The target is a type 11 methyltransferase from Kyrpidia, or possibly one domain of it. Its binding site combines a helix, a strand and neighbouring loops, which face two helices of a 92-residue minibinder.

Target sequence: MGHRFHPDHMDRLLGEERRGVLPPDRILDLLAPNPADTVADIGAGPGYFTLPLAERTQGTVYAIDVEPRMLEVLQSRWPGGMPARVRPLVGAADDLPLPDGSVDRLLYSLVLHEVDALDEALQEARRVLRLNGRMVVIEWHPEATDQKGPPKQERLNPDRLAQQMMRCGLKVESLLDVSAFHYALVAAPQTHAR

Starting binder: MDYELPKPPGLSDEDFEELRDEVVENLEGQERWIRQYKDELTDEEKERIHRHVFKRQFYIVRRFGEDHGIDPEIYRAVLEQYADEMKEILDE

Folding the sequences together gives this model.
Amino acid sequence: MGHRFHPDHMDRLLGEERRGVLPPDRILDLLAPNPADTVADIGAGPGYFTLPLAERTQGTVYAIDVEPRMLEVLQSRWPGGMPARVRPLVGAADDLPLPDGSVDRLLYSLVLHEVDALDEALQEARRVLRLNGRMVVIEWHPEATDQKGPPKQERLNPDRLAQQMMRCGLKVESLLDVSAFHYALVAAPQTHAR
Amino acid sequence: MDYELPKPPGLSDEDFEELRDEVVENLEGQERWIRQYKDELTDEEKERIHRHVFKRQFYIVRRFGEDHGIDPEIYRAVLEQYADEMKEILDE
Repeated sequence: MGHRFHPDHMDRLLGEERRGVLPPDRILDLLAPNPADTVADIGAGPGYFTLPLAERTQGTVYAIDVEPRMLEVLQSRWPGGMPARVRPLVGAADDLPLPDGSVDRLLYSLVLHEVDALDEALQEARRVLRLNGRMVVIEWHPEATDQKGPPKQERLNPDRLAQQMMRCGLKVESLLDVSAFHYALVAAPQTHAR
Repeated sequence: MDYELPKPPGLSDEDFEELRDEVVENLEGQERWIRQYKDELTDEEKERIHRHVFKRQFYIVRRFGEDHGIDPEIYRAVLEQYADEMKEILDE
């Protein structure tokens, strides 16, 4: 009942079924980090995307989650020890523990549907993202029929989410399906003559 | 640190234990994380983390209160106290 940490969810969050449906490389190709980029994985969980992100860049990799026990699982996943450039931080999407303009690439994977203050979360995304940065949002398709996603009433309609992102200063450059159950929005900061 | 929550009258022992465990386990996890990383944090990161400690716990009690008819404001002072104690650790 609530949002408690459940160890039995680790197999689902990291399992081979998820790799078959939502392969990390497909998402990371959309995000397109450069070798020196600072990247942030918001709602990192046990590091499904964090670990492959750390292979794509030699810059700092922030892994941010509200649940410190998820970050402990994430930290444990490097056999030779987590690289120092990977920085797990406890934080929420609507008040990120990151400075203004500090991130080149920003990933929200299956997290925005859990945020009550979505406008504040999108404003935080705009705040931390560098002017020439890129953001990718992955969310559950509202009409997909699946047994593992959130209830349909908690899902975010992609067109409404894109409009909300634009109202928060994020230009949405594309919307595409990335699996049978998920869509992605690719966005960048809007630049105004103001 | 030892974290405790007051039990409101009228809440069952089982429901209170669920709330207490969620709040206390998250606070303990945040304290472990803070102690591990505090010397690698900037002052700005410490300020944002301090704010997050309170906001996260208050979110937990608010969502629980919506389900059980409990005013989350009964927890504000104790949660602010715990967040301030974590700020002291951050600044050590």

All structures and binding outcomes here are computed predictions, not measurements. Each variant carries mutations in the binder and is compared with the parent sequence, the best design so far.

## Positions 62 and 63

Q: What happens with isoleucine in place of Arg62 and serine in place of Arg63?

A: The predicted effect is negative. Both arginines, on the binder's second helix, form salt bridges with target Asp116. Ile62 finds no steady partner, while Ser63 hydrogen-bonds to the backbone of target Met1 and Gly2, apparently too little to replace the charge pairing.

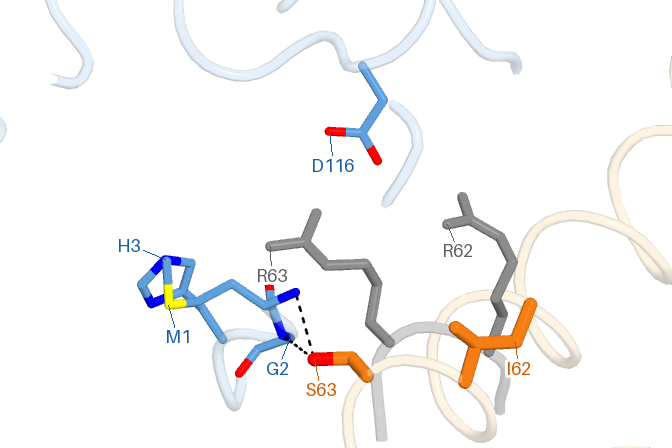
Isoleucine replaces Arg62 and serine replaces Arg63 near target Met1, Gly2 and Asp116, with old side chains gray, new ones orange and target residues blue. In every panel, a dashed line is a polar contact in that particular model; the discussion ignores those that don't recur across predictions.

## Positions 45 and 62

Q: What about aspartate in place of Glu45 and glutamate in place of Arg62?

A: This variant scores below the parent sequence. The shorter Asp45, on the second helix, gives up a salt bridge to target Arg87, although binder Glu40 gains one. Glu62 loses target Asp116, whose negative charge it now shares.

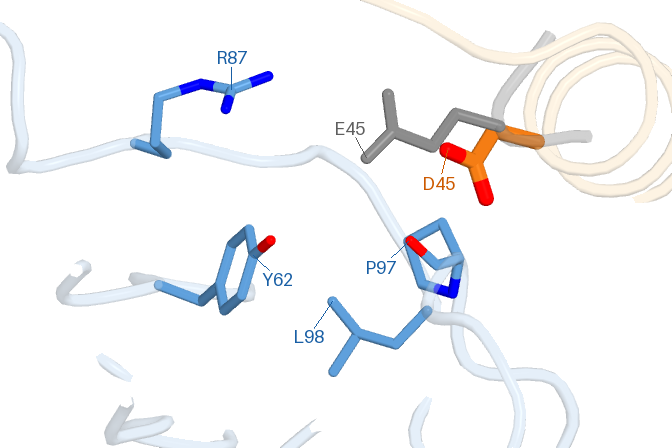
Aspartate replaces Glu45 near target Arg87, Pro97 and Leu98.

## Positions 44 and 45

Q: How does lysine in place of Glu44 fare alongside aspartate in place of Glu45?

A: The pair is predicted to be harmless but no improvement, so the parent sequence stays. Glu44's contact with target Pro99 disappears, and binder Glu40 again takes over the bridge to target Arg87. Since Asp45 is tolerated here, Glu62 is the likelier cause of the previous decline.

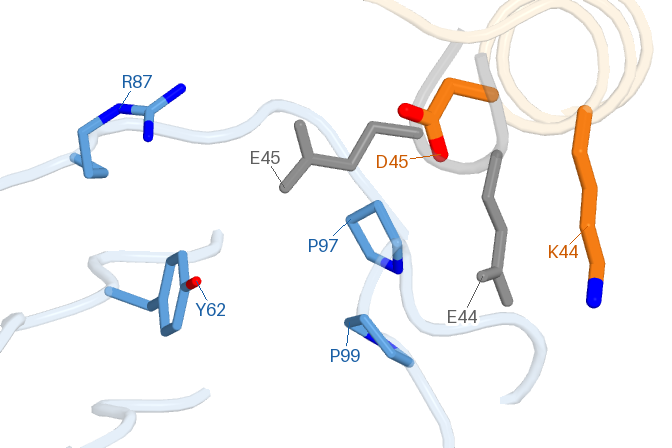
Lysine replaces Glu44 and aspartate replaces Glu45 near target Arg87, Pro97 and Pro99.

## Positions 41 and 48

Q: What follows from methionine in place of Leu41 and aspartate in place of Arg48?

A: The variant scores far below the parent sequence, and no reliable binding arrangement emerges. Leu41, in the loop between the helices, only grazes the target. Arg48, on the second helix, pairs with target Asp95 and rests against Pro97, so charge reversal there is the stronger suspect.

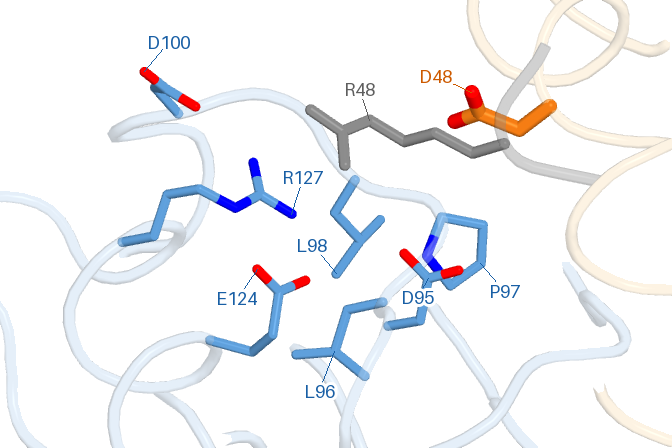
Aspartate replaces Arg48 near target Asp95, Pro97 and Glu124.

## Positions 32 and 41

Q: What does phenylalanine in place of both Arg32 and Leu41 do?

A: The predicted effect is neutral, and neither mutation is kept. On the first helix, Phe32 forfeits a salt bridge to target Glu72, while Phe41 settles against target Leu89. New hydrophobic contact may offset the lost charge pairing.

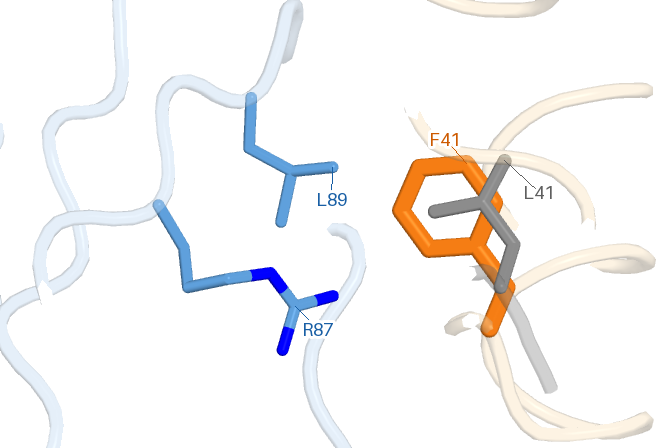
Phenylalanine replaces Leu41 near target Arg87 and Leu89.

## Positions 22 and 32

Q: What comes of tyrosine in place of Glu22 and lysine in place of Arg32?

A: These mutations are expected to hurt. Glu22, on the first helix, only brushes target Phe5, whereas Tyr22 lies against Phe5 and Met10 and hydrogen-bonds to Glu67. Lys32 retains the bridge to target Glu72. These contacts do not explain the decline.

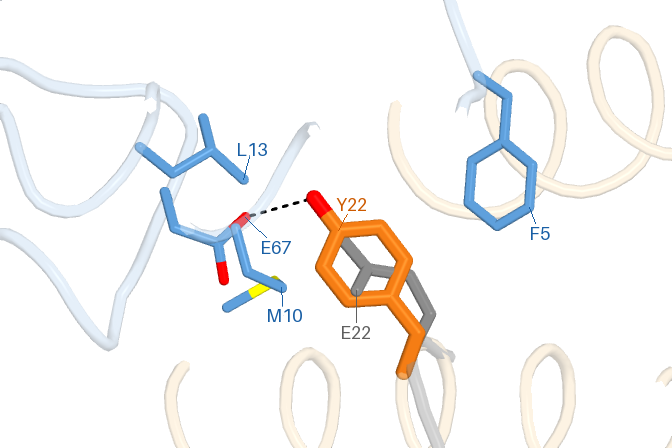
Tyrosine replaces Glu22 near target Phe5, Met10 and Glu67, with the old binder laid onto the new pose.

## Positions 33 and 52

Q: How does the binder respond to phenylalanine in place of Trp33 and aspartate in place of His52?

A: The pair is predicted to destabilize the complex severely, leaving its geometry uncertain. Trp33, on the first helix, covers target Pro88 and Val90 and hydrogen-bonds to the Pro88 backbone, which phenylalanine's ring cannot do. His52, on the second, nestles against target Val66, Val90, Gly91 and Ala92, a nonpolar patch ill suited to aspartate. Either change could be responsible.

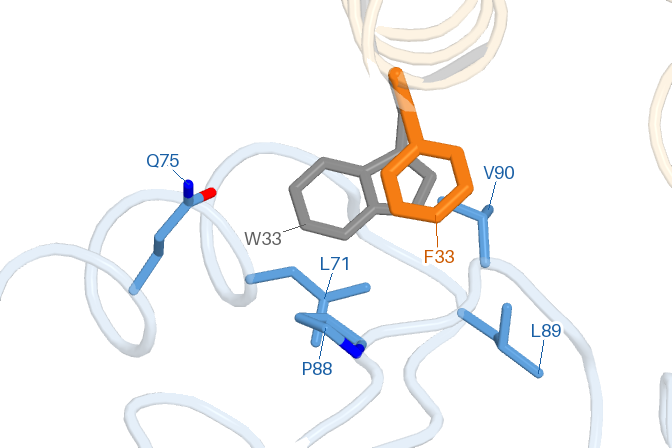
Phenylalanine replaces Trp33 near target Pro88 and Val90, with the variant laid onto the earlier design's pose.

## Positions 22 and 52

Q: And threonine in place of Glu22 with leucine in place of His52?

A: The predicted effect is strongly negative, with no dependable placement of the binder. Glu22 has little contact to lose, which points toward His52. Leucine is nonpolar, so this patch may need histidine's flat shape or polar ring rather than hydrophobicity alone.

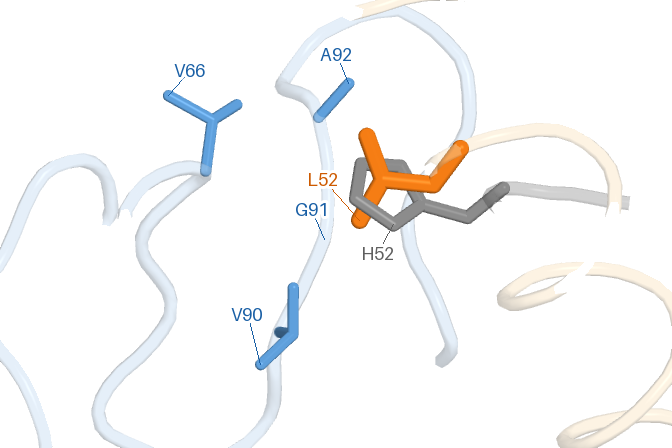
Leucine replaces His52 near target Val66, Val90, Gly91 and Ala92.

## Positions 26 and 56

Q: What results from serine in place of Asn26 and glutamine in place of Arg56?

A: The combination is predicted to be very harmful, and the binder has no clear position on the target. Asn26, on the first helix, skims target Val66, Glu67 and Pro68, while Arg56, on the second, leans on Val66. Shortening both may leave this edge poorly covered.

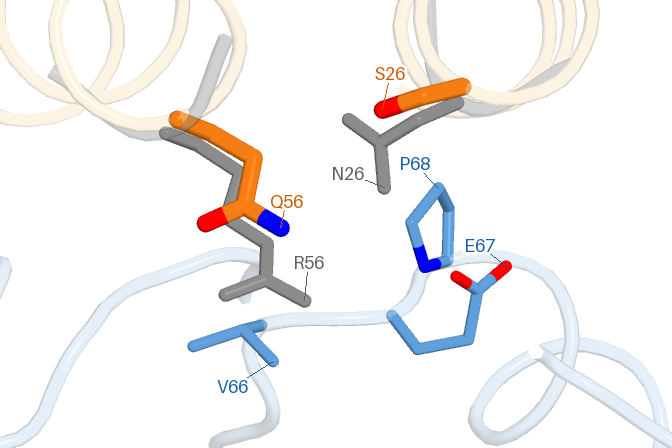
Serine replaces Asn26 and glutamine replaces Arg56 near target Val66, Glu67 and Pro68.

## Positions 45 and 64

Q: What is the effect of glutamine in place of Glu45 and histidine in place of Phe64?

A: This variant scores far above the parent sequence and replaces it. Gln45 trades the bridge to target Arg87 for a hydrogen bond to the Pro97 backbone. Its amide can donate such a bond, unlike the carboxylates of glutamate and aspartate. Position 64, on the second helix, has no steady target contact before or after, but may contribute indirectly.

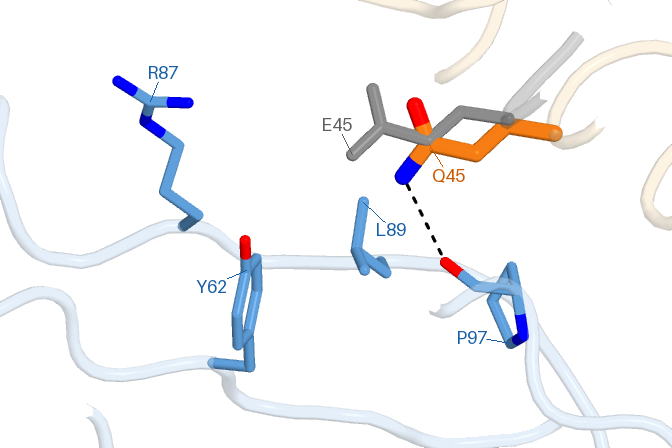
Glutamine replaces Glu45 near target Arg87 and Pro97.

## Positions 22 and 48

Q: What happens with arginine in place of Glu22 and glutamate in place of Arg48?

A: They are expected to hurt badly, and no convincing complex forms. In the parent sequence, Glu22 now touches target Arg4, and Arg48 bridges target Asp95 and Glu124. Each reversal would bring like charges together, so both may contribute.

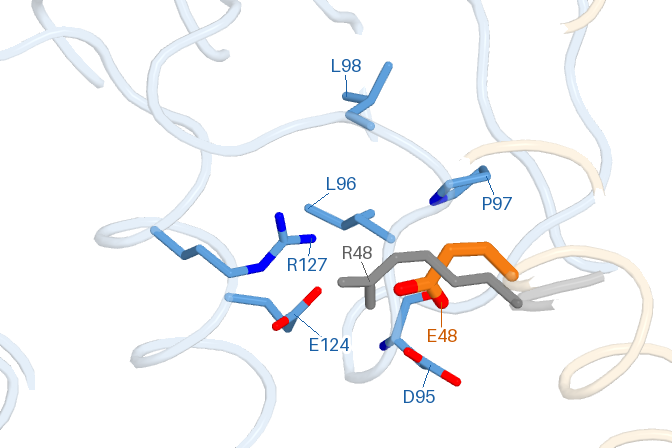
Glutamate replaces Arg48 near target Asp95, Glu124 and Arg127.

## Positions 36 and 48

Q: What about isoleucine in place of Gln36 and alanine in place of Arg48?

A: The predicted effect is strongly negative. Position 36, on the first helix, grazes target Gln75 either way. Ala48 contacts target Pro97, Leu98 and Pro99 but cannot form salt bridges. The binder shifts, and its Trp33 loses the hydrogen bond to target Pro88. Removing Arg48's charge and reach thus seems costly even without adding an acid.

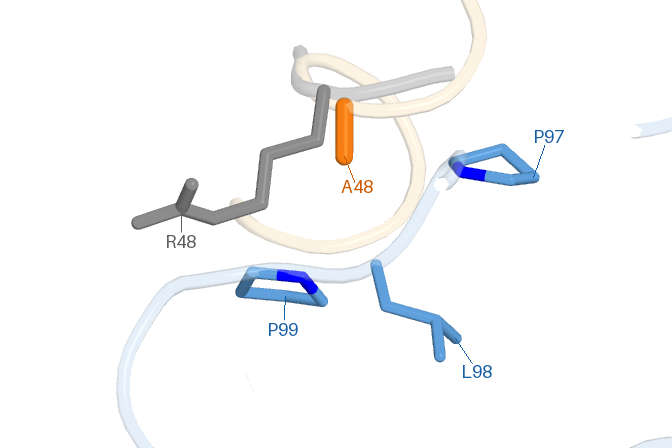
Alanine replaces Arg48 near target Pro97, Leu98 and Pro99, with the old binder laid onto the new pose.

## Positions 30 and 41

Q: How do isoleucine in place of Gln30 and glutamate in place of Leu41 fare?

A: The variant scores below the parent sequence. Ile30, on the first helix, keeps its contact with target Pro68 and adds Val90. Glu41 exchanges a slight touch on target Leu89 for a bridge to Arg87. Both look favorable, leaving the result unexplained.

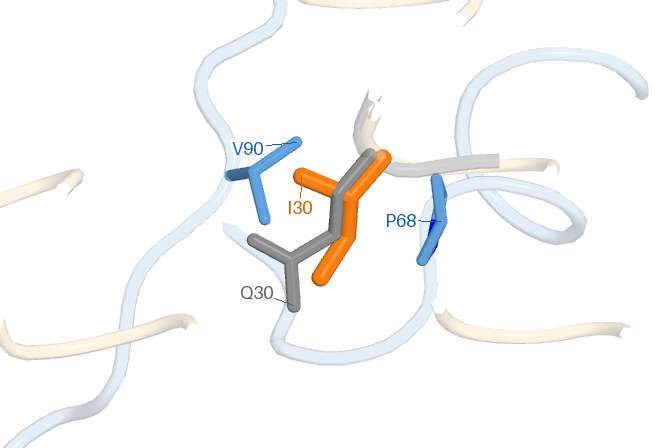
Isoleucine replaces Gln30 near target Pro68 and Val90.

## Positions 26 and 44

Q: What follows from threonine in place of Asn26 and phenylalanine in place of Glu44?

A: The pair is predicted to be helpful, and this variant becomes the parent sequence. Thr26 surrenders a hydrogen bond to target Glu67 and only skims the surface. Where Glu44 has no steady partner, Phe44 rests on target Leu98 and Pro99. That hydrophobic contact plausibly drives the gain, though neither mutation is tested alone.

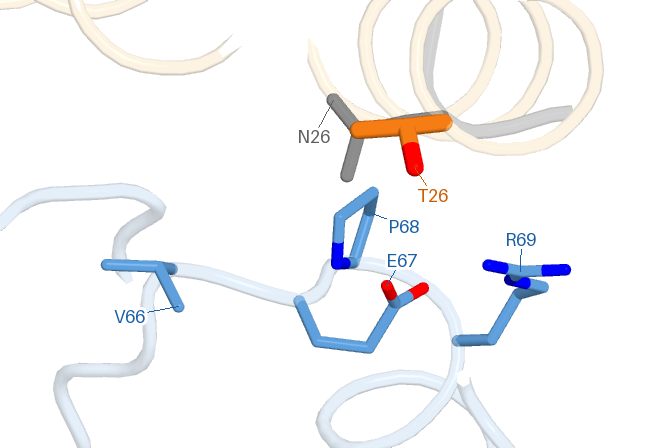
Threonine replaces Asn26 near target Glu67, Pro68 and Arg69.

## Positions 22 and 55

Q: What comes of aspartate in place of Glu22 and arginine in place of Lys55?

A: The predicted effect is neutral, so neither is adopted. Asp22 still touches target Arg4, and Arg55, on the second helix, preserves the bridge to target Asp95. Keeping the charges appears sufficient here.

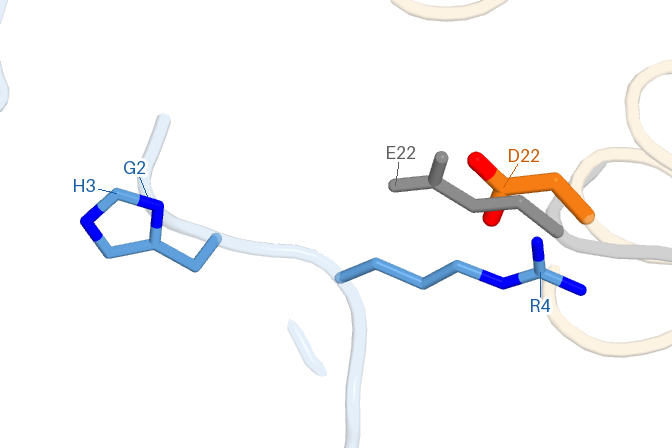
Aspartate replaces Glu22 near target Gly2, His3 and Arg4.

## What this target wants

The best design carries Thr26, Phe44, Gln45 and His64. It scores far above the starting binder, with a confidently predicted interface.

Final binder: MDYELPKPPGLSDEDFEELRDEVVETLEGQERWIRQYKDELTDFQKERIHRHVFKRQFYIVRRHGEDHGIDPEIYRAVLEQYADEMKEILDE

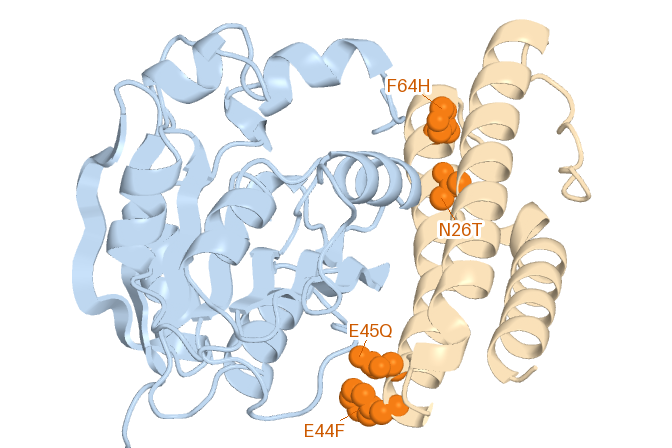
The final complex shows the target in pale blue, the binder in pale orange and side chains that differ from the start as orange spheres.

The predictions favor positive charge around target Asp95, supplied by binder Arg48, Arg51 and Lys55 (or Arg55). They also favor binder Trp33 over target Pro88 and Val90, with binder His52 and Arg56 against target Val66. Along the target's Pro97 to Pro99 loop, they favor a hydrogen-bond donor at binder position 45 and an aromatic ring at 44. An acid at 22 appears to suit target Arg4.

Avoid acids or alanine at binder position 48, and aspartate or leucine at 52. Changing Arg62 also accompanies poorer predictions, although its bridge to target Asp116 is absent from the final model. Because mutations come in pairs, each preference remains an inference, and extra contacts alone do not ensure better predicted binding.